# Mutating a helical minibinder against an HNH endonuclease domain-containing protein

The target, a bacterial HNH endonuclease domain-containing protein or one domain of it: MTVMQRIAIPSKIKRAVLVEAGHRCAIPTCRSTTTEIAHIVPWAKTKDNSFENLIALCPNCHTRYDQKKEIDQTSVQMYKQNLGILNNRYGEVERRLFEALAKSEDRVFVLGAAGDLMVANAVRDGFFLDKQIDGMSYLADSPSGIRKMFPLTFTYWVTDKGVEFIKRYASGFDIS

The starting minibinder, 64 residues long: SLRATIERLQREIERLAAERSSPRDQRLIGQARQAVMFAARNVDSDPDKTEQLLSIAAWFLERV

Predicted starting complex, target first:
Amino acid sequence: MTVMQRIAIPSKIKRAVLVEAGHRCAIPTCRSTTTEIAHIVPWAKTKDNSFENLIALCPNCHTRYDQKKEIDQTSVQMYKQNLGILNNRYGEVERRLFEALAKSEDRVFVLGAAGDLMVANAVRDGFFLDKQIDGMSYLADSPSGIRKMFPLTFTYWVTDKGVEFIKRYASGFDIS
Amino acid sequence: SLRATIERLQREIERLAAERSSPRDQRLIGQARQAVMFAARNVDSDPDKTEQLLSIAAWFLERV
């Protein structure tokens, strides 16, 4: 009996990672068209197959990162974030939020019920926590007699990762 | 533990709330209290989210 199993990366996530990089190596000075999916933090360590932990690298850059340690993890994380901005991944609401949060250095904001659609990518990338039922709500009886809360607004929180990203966003990725 | 951290931050929040009167300080304390409340709601189901919320609460309290 096998003691260990690998969990396959979902095909939707694989496709998103490849499209993000334009089917080229994500290393700016490389951009080879032969690509594979690499974990930013190794699978053995976190078993994290999320989009944010995956990046398209050519086999050579993958070896340089994983085995030869010629490319450090901070640099690869920055290349990942730069791809998101270059591909216009974040919508106008997300971009305006990044700008406002950079100026205020606040870590909390409130959106209405459609807010999760407007900040979906920032939440998925780990910059904002998933929405929390908070702010304005009203209580009403359900047909079963059980009272339900019907939220009108939702609170979002900026993570430590989000603060670091927003600082880079506000400074302009073109400067790096 | 995360539960011990939650309890400790709750006590600190209430102590500061009693001692600080400025609108700015009360707002920051209120935001920290809210973050800890959500941390407590998630402590069993999502420890990573709990830890992030506690980090955010501490961030607000450092600015009081």
């Amino acid at each position: 009996m096998t003691v260990m199993q690998r969990i396959a990366i979902p095909s939707k996530i694989k496709r998103a990672v490849l499209v993000e990089a334009g089917h080229r190596c994500a290393i700016p000075t490389c951009r080879s068209t032969t690509t594979e999916i690499a974990h930013i933090v190794p699978w053995a360590k976190t078993k994290d197959n999320s989009f944010e932990n995956l990046i398209a690298l050519c086999p050579n850059c993958h070896t340089r990162y994983d085995q030869k340690k010629e490319i450090d993890q901070t640099s690869v994380q920055m290349y990942k974030q730069n791809l998101g901005i270059l591909n216009n991944r974040y919508g106008e609401v997300e971009r305006r939020l990044f700008e406002a949060l950079a100026k205020s250095e606040d870590r909390v904001f409130v959106l209405g019920a459609a807010g999760d659609l407007m900040v979906a990518n920032a939440v998925r990338d780990g910059f904002f926590l998933d929405k929390q039922i908070d702010g304005m709500s009203y209580l009403a009886d359900s047909p079963s007699g059980i009272r339900k809360m019907f939220p009108l607004t939702f609170t979002y929180w900026v993570t430590d990762k989000g603060v670091e990203f927003i600082k880079r966003y506000a400074s302009g990725f073109d400067i790096s | 533990s995360l539960r011990a951290t939650i309890e400790r931050l709750q006590r600190e929040i209430e102590r500061l709330a009693a001692e600080r009167s400025s609108p700015r300080d009360q707002r920051l304390i209120g935001q920290a209290r809210q973050a800890v409340m959500f941390a407590a709601r998630n402590v069993d189901s999502d420890p990573d989210k709990t830890e992030q919320l506690l980090s955010i609460a501490a961030w607000f309290l450092e600015r009081v």

The target site centers on Trp157, which lies in a strand, as does Val108. Loops contribute Glu105, Asp106, Arg107 and the stretch from Leu129 to Gln132, while a helix supplies Asp160. The binder faces this surface with its second and third helices.

Every structure and binding outcome here is a prediction from a computed model of the interface, with nothing measured. Each step mutates the running best, initially the starting binder, and is compared with it.

## Leu53Tyr

Leu53, in binder helix 3, rests against the target's Leu129 and Trp157. If we introduce Leu53Tyr, should we expect the binder to improve?

No, expect a decline. The variant has no reliable modeled placement, so its contacts are unknown. Tyrosine may be too bulky or polar for this spot, and leucine stays.

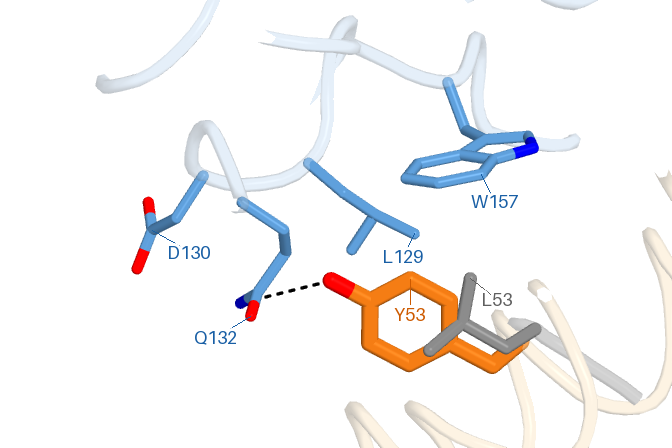
Leu53Tyr, with the old side chain in gray, the new one in orange, and target residues including Leu129 and Trp157 in blue. The close-ups each come from a single predicted structure, whose polar contacts are dashed; only those that persist from model to model count as bonds in the text.

## Ser55Arg + Ile56Gln + Phe60Met

In helix 3, Ser55 hydrogen-bonds to target Asp160, while Ile56 and Phe60 both touch target Arg107 and Trp157. Would the Ser55Arg + Ile56Gln + Phe60Met variant bind better or worse than the running best?

Worse, by prediction, and it is dropped. Its position on the target is uncertain, and no single mutation can be blamed.

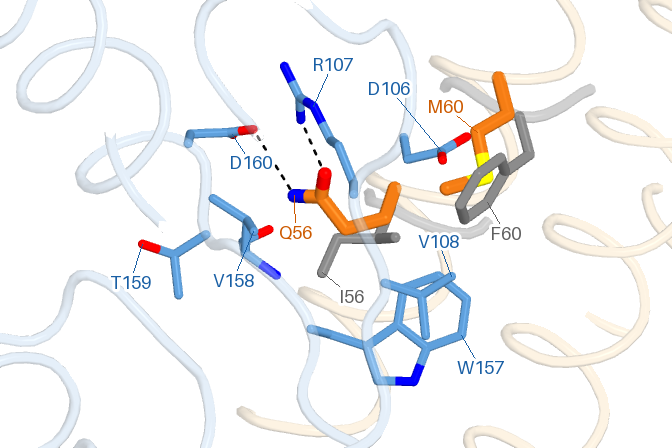
Ile56Gln + Phe60Met near target Arg107, Trp157 and Asp160.

## Glu51Arg

Glu51, in helix 3, makes no lasting contact with the target. Should Glu51Arg be considered a downgrade?

No, it is predicted to be a lateral move. Arginine also fails to engage the target, which probably explains why reversing the charge matters so little. Glutamate stays.

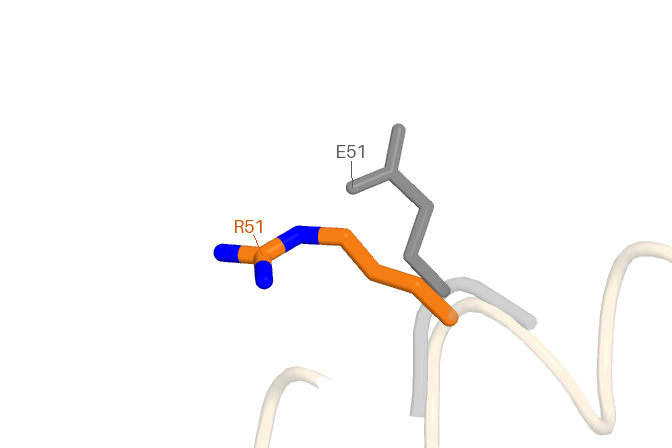
Glu51Arg, with no target residue near enough to show.

## Gln52Arg

Gln52, in helix 3, lies against target Leu129. What does Gln52Arg do to affinity?

It lowers predicted affinity and is not kept. Arginine still touches Leu129, and binder Gln31 gains contact with target Asp106 and the Arg107 backbone. However, binder Lys49 leaves Leu129, and the hydrogen bonds from Gln34 to target Asp134 and from Ser55 to target Asp160 disappear. The longer, charged side chain may shift how the binder sits.

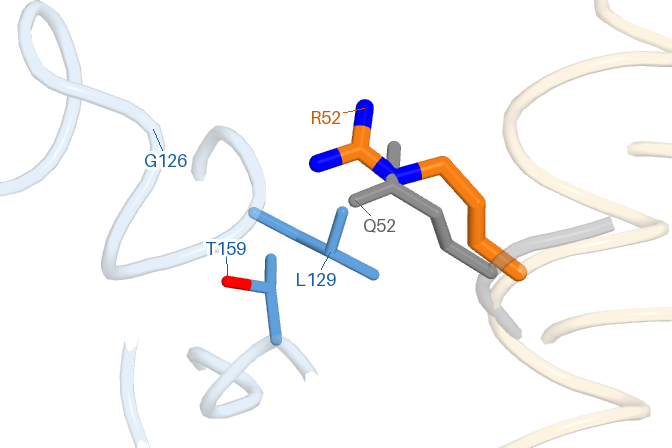
Gln52Arg beside target Gly126, Leu129 and Thr159.

## Phe60Ile

The ring of Phe60, in helix 3, meets target Arg107 and Trp157. If we introduce Phe60Ile, should we expect an improvement?

Yes, improvement is expected, and this becomes the running best. Isoleucine touches only Arg107, and binder Trp59 loses contact with target Glu105. Meanwhile, binder Gln31 settles against target Asp106 and hydrogen-bonds to the Arg107 backbone. A smaller side chain may let helix 2 fit this loop more closely.

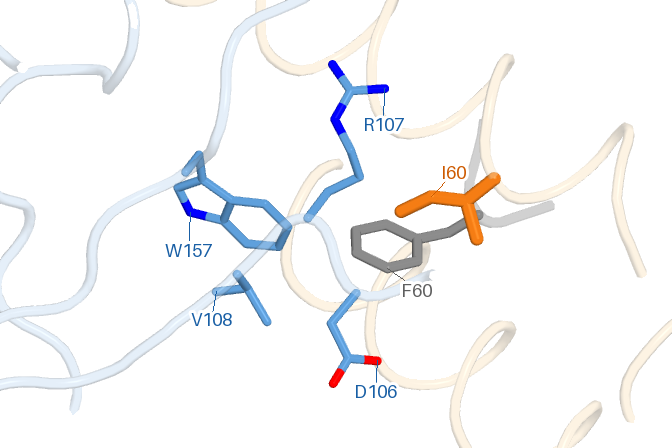
Phe60Ile with target Asp106, Arg107, Val108 and Trp157.

## Gln31Arg

Gln31, in helix 2, now touches target Asp106 and Val108 and hydrogen-bonds to Asp106 and the Arg107 backbone. Would the Gln31Arg variant bind better or worse?

Far worse in the prediction, so glutamine stays. Arginine forms a salt bridge with Asp106 and still touches Val108, but the backbone bond goes, as does the contact between binder Ile60 and Arg107. Charge pairing apparently cannot replace the fit of glutamine's amide.

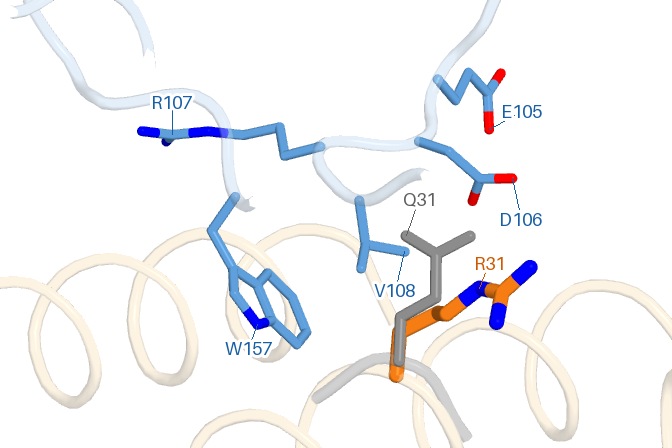
Gln31Arg facing target Asp106, Arg107 and Val108.

## Gln31Ser + Leu53Met + Ser55Gly

Gln31 bonds to the target's Asp106 and Arg107, Leu53 contacts its Leu129 and Trp157, and Ser55 bonds to its Asp160. Is Gln31Ser + Leu53Met + Ser55Gly a downgrade from the running best?

Yes, a large predicted downgrade, and it is discarded. Ser31 keeps only the Asp106 hydrogen bond, Met53 touches only Trp157, and Gly55 has no hydroxyl to offer Asp160. Any of these losses could contribute, as could glycine's tendency to loosen a helix.

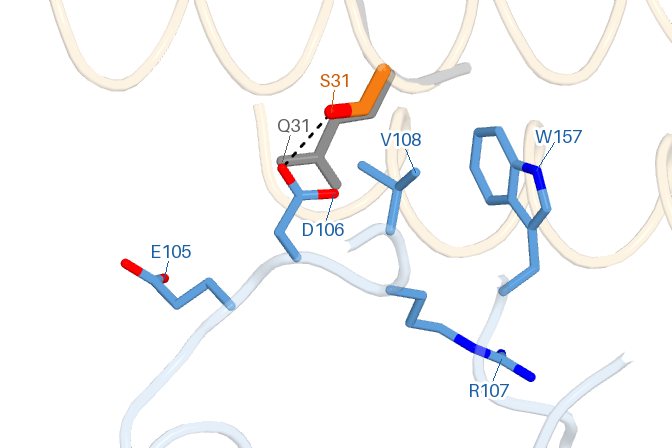
Gln31Ser near target Asp106, Arg107 and Val108.

## Arg41Thr

Arg41, in helix 2, only grazes target Ile133. What does Arg41Thr do to affinity?

It leaves predicted affinity about the same, and arginine stays. Threonine has no persistent partner, and binder Gln34 loses its hydrogen bond to target Asp134. Neither that bond nor the glancing contact seems to contribute much.

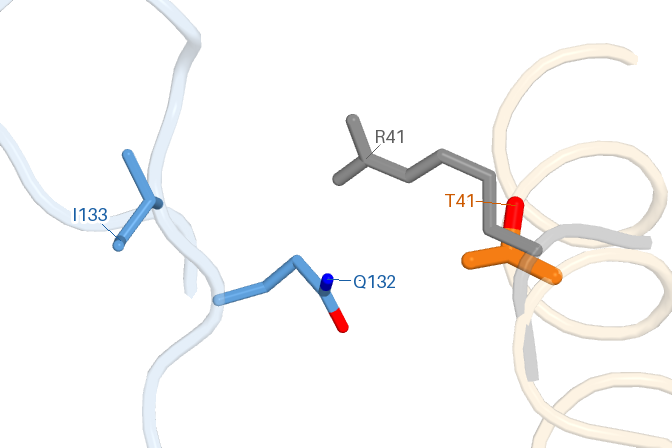
Arg41Thr beside target Gln132 and Ile133.

## Ser55Leu

Ser55 links helix 3 to target Asp160 through a hydrogen bond. If we introduce Ser55Leu, should the binder improve?

No, expect a decline. Leucine's side chain cannot form that bond and finds no stable contact in its place. A small hydroxyl group likely suits the carboxylate better, and serine is retained.

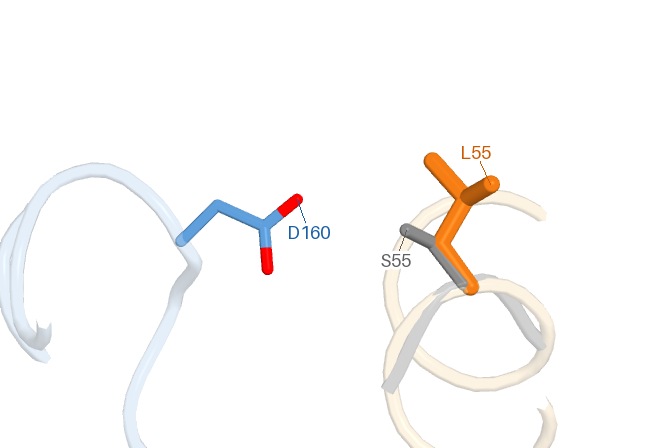
Ser55Leu opposite target Asp160.

## Arg27His + Gln31Phe + Phe38Tyr

Along helix 2, Arg27 forms a salt bridge with target Asp106, Gln31 bonds to the same loop, and Phe38 touches target Gln132, Asp134, Thr155 and Trp157. Would Arg27His + Gln31Phe + Phe38Tyr bind better or worse?

Far worse, as computed, and it is set aside. No dependable bound arrangement emerges. Removing polar partners of Asp106 is a plausible cause, but this step cannot separate the mutations.

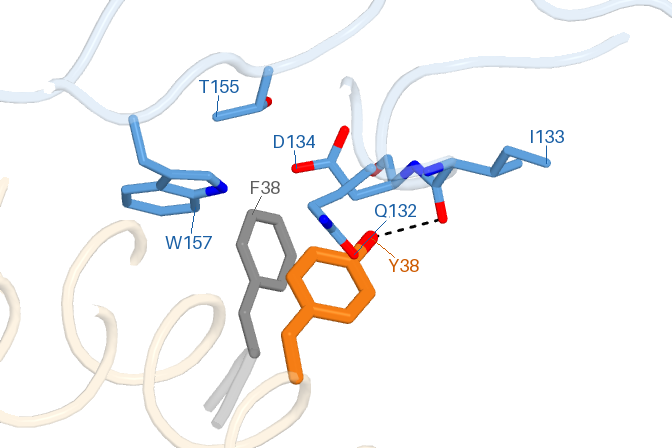
Phe38Tyr among target Gln132, Asp134, Thr155 and Trp157.

## Arg24Tyr

Arg24, in helix 2, forms a salt bridge with target Glu105. Should we count Arg24Tyr as a downgrade?

Yes, a large one is predicted, so arginine stays. Tyrosine makes no sustained contact. Binder Gln31 also loses its packing against target Asp106 and its bond to the Arg107 backbone, and Ser55 loses target Asp160. The salt bridge may help hold the whole interface in position.

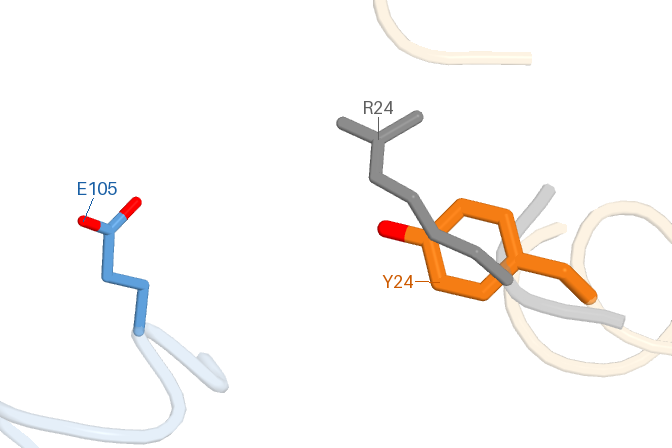
Arg24Tyr opposite target Glu105.

## Gln31Ile

Besides hydrogen-bonding to target Asp106 and Arg107, Gln31 touches the target's nonpolar Val108. What does Gln31Ile do to affinity?

It sharply lowers predicted affinity and is rejected. Isoleucine contacts target Val108 and Trp157 but gives up the hydrogen bonds. The salt bridges of binder Arg24 and Arg27 vanish too, along with Gln34's bond to target Asp134. As with arginine here, losing the Arg107 backbone bond may unsettle neighboring contacts.

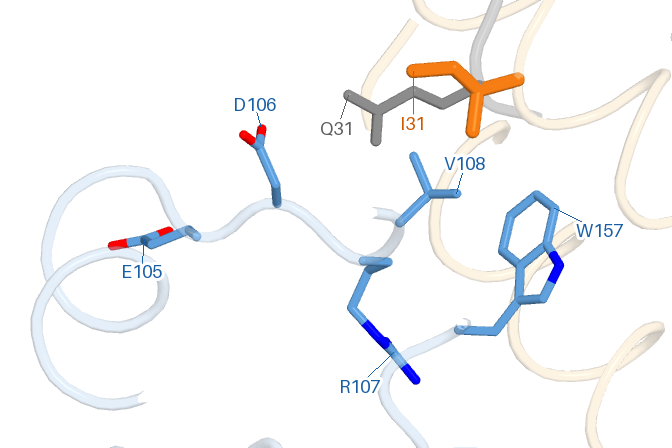
Gln31Ile with target Asp106, Arg107, Val108 and Trp157.

## Lys49Arg

Lys49, in helix 3, currently hydrogen-bonds to the target's Asp130 backbone and to its Gln132. If we introduce Lys49Arg, should we expect an improvement?

Yes, improvement is expected, and the mutation joins Phe60Ile in the running best. Arginine keeps the backbone bond but not the one to Gln132, so the contacts do not explain the gain. Its longer reach might offer better bonding geometry.

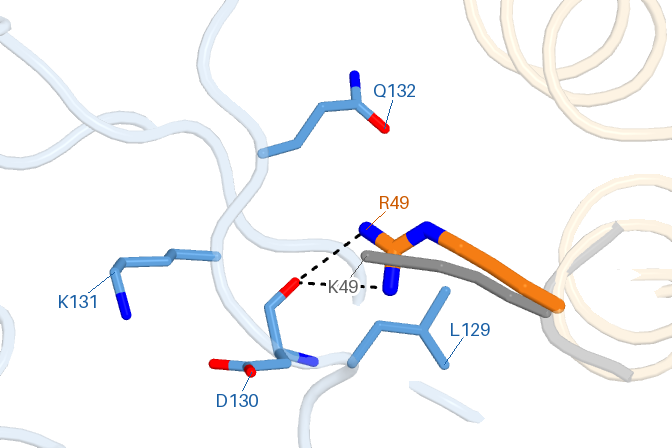
Lys49Arg alongside target Leu129, Asp130, Lys131 and Gln132.

## Leu53Ile

Leu53 still sits against target Leu129 and Trp157. Would the Leu53Ile variant bind better or worse than the running best?

Worse, according to the model, so leucine remains. Isoleucine keeps both partners, but binder Phe38 loses contact with target Asp134 and Ser55 loses its bond to target Asp160. Together with the tyrosine result, this suggests a position sensitive to shape, even to where the side chain branches.

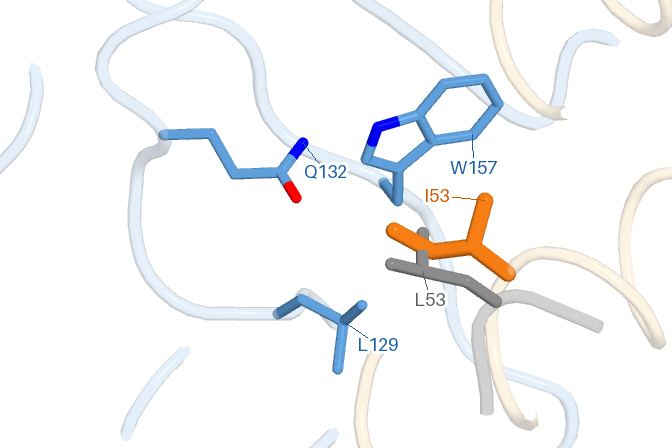
Leu53Ile near target Leu129, Gln132 and Trp157.

## Leu28Met + Phe38Tyr + Ile60Leu

In helix 2, Leu28 touches target Glu105, and Phe38 now touches target Gln132 and Asp134. In helix 3, Ile60 meets target Arg107. Is Leu28Met + Phe38Tyr + Ile60Leu a downgrade?

No, it is a predicted upgrade, and all three mutations enter the running best. Met28 and Leu60 keep the same partners, while Tyr38 retains only Gln132. The contacts offer no clear explanation, and no mutation earns individual credit. Tyr38 is evidently tolerated in this combination.

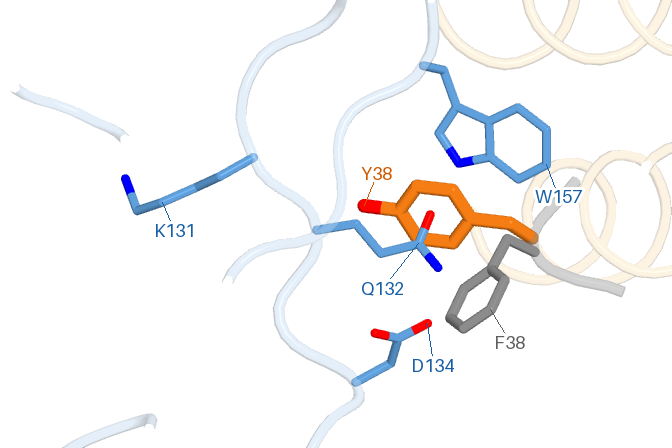
Phe38Tyr with target Lys131, Gln132, Asp134 and Trp157.

## Met37Gly

Met37, in helix 2, has no consistent partner on the target. What does Met37Gly do to affinity?

It leaves predicted affinity essentially unchanged. Glycine has no partner either, so the position probably contributes little to the interface. Methionine stays.

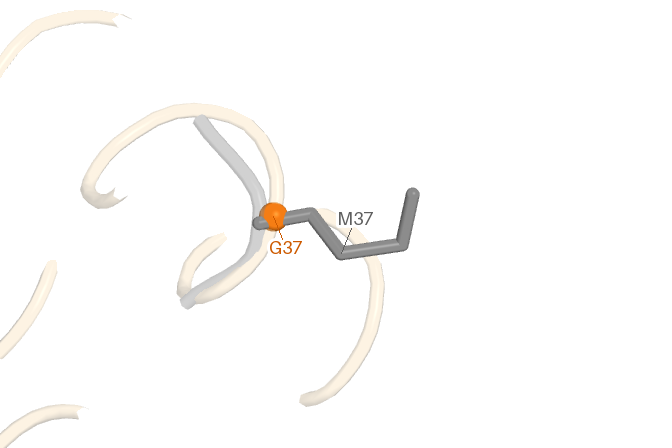
Met37Gly, with no target residue close enough to appear.

## Gln10Arg + Glu51Arg + Leu60Phe

Gln10 in helix 1 and Glu51 in helix 3 have no regular target contacts, while Leu60 touches target Arg107. If we introduce Gln10Arg + Glu51Arg + Leu60Phe, should the binder improve?

No, expect a steep decline, which leaves the running best in place. Neither arginine engages the target, while Phe60 reaches its Arg107, Val108 and Trp157. Binder Gln31 trades its hydrogen bond to target Asp106 for bonds to Lys131 and Trp157, and binder Gln34 also bonds to Lys131. Arg24 and Met28 both lose target Glu105.

The bulky ring may push helix 2 out of register. That would fit the earlier results for Phe60Ile and Glu51Arg, although the cause is not isolated here.

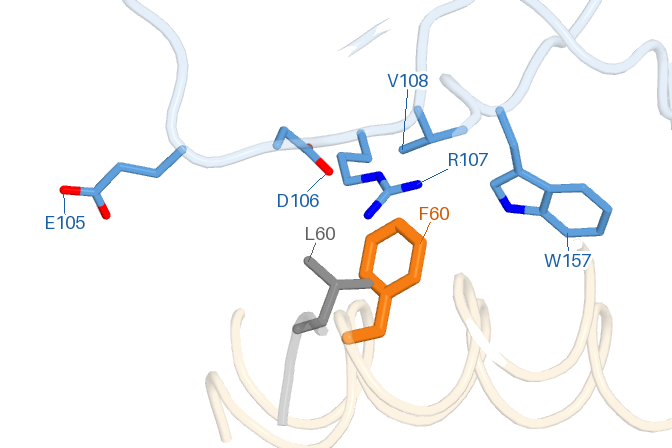
Leu60Phe near target Arg107, Val108 and Trp157.

## Leu28Met + Phe38Tyr + Lys49Arg + Phe60Leu

The best design overall carries these mutations relative to the start. It is predicted to bind far better than the starting binder, and its interface is modeled with confidence.

Its sequence: SLRATIERLQREIERLAAERSSPRDQRMIGQARQAVMYAARNVDSDPDRTEQLLSIAAWLLERV

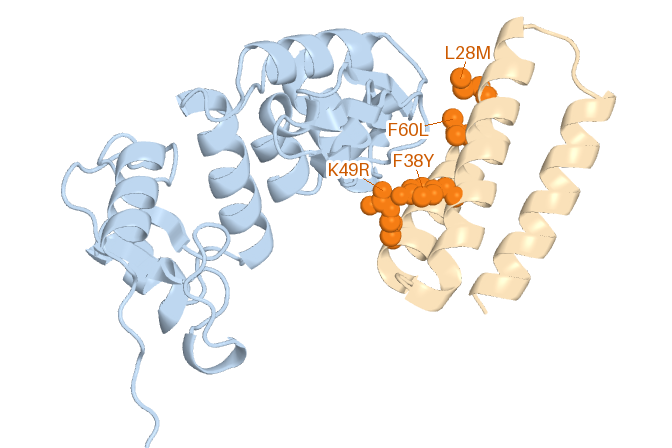
The final complex, with the target in pale blue, the binder in pale orange, and side chains that differ from the start as orange spheres.

## What this target wants from a binder

At the target's Glu105 to Arg107 loop, the predictions favor precise polar pairing. Binder Arg24 and Arg27 supply salt bridges, though Arg27 is never varied alone. Gln31 supplies an amide that reaches both Asp106 and the Arg107 backbone, and every variant replacing it fares far worse.

Around target Trp157, Leu129 and Arg107, they favor well-fitted nonpolar side chains: leucine at binder position 53, and leucine or isoleucine over phenylalanine at 60. Binder Gln34, Ala35, Gln52, Ile56 and Trp59 complete this surface, with Met28 and Tyr38 on either side. At the rim, the predictions prefer Arg49 against the target's Asp130 backbone and the small, polar Ser55 against its Asp160.

They argue against reshaping Leu53, putting arginine at 31 or 52, or removing the polar groups at 24, 31 and 55. Changes at binder positions 37, 41 and 51 make little predicted difference. A new contact is best judged by what happens across the whole interface, since a local gain can come with costlier losses elsewhere.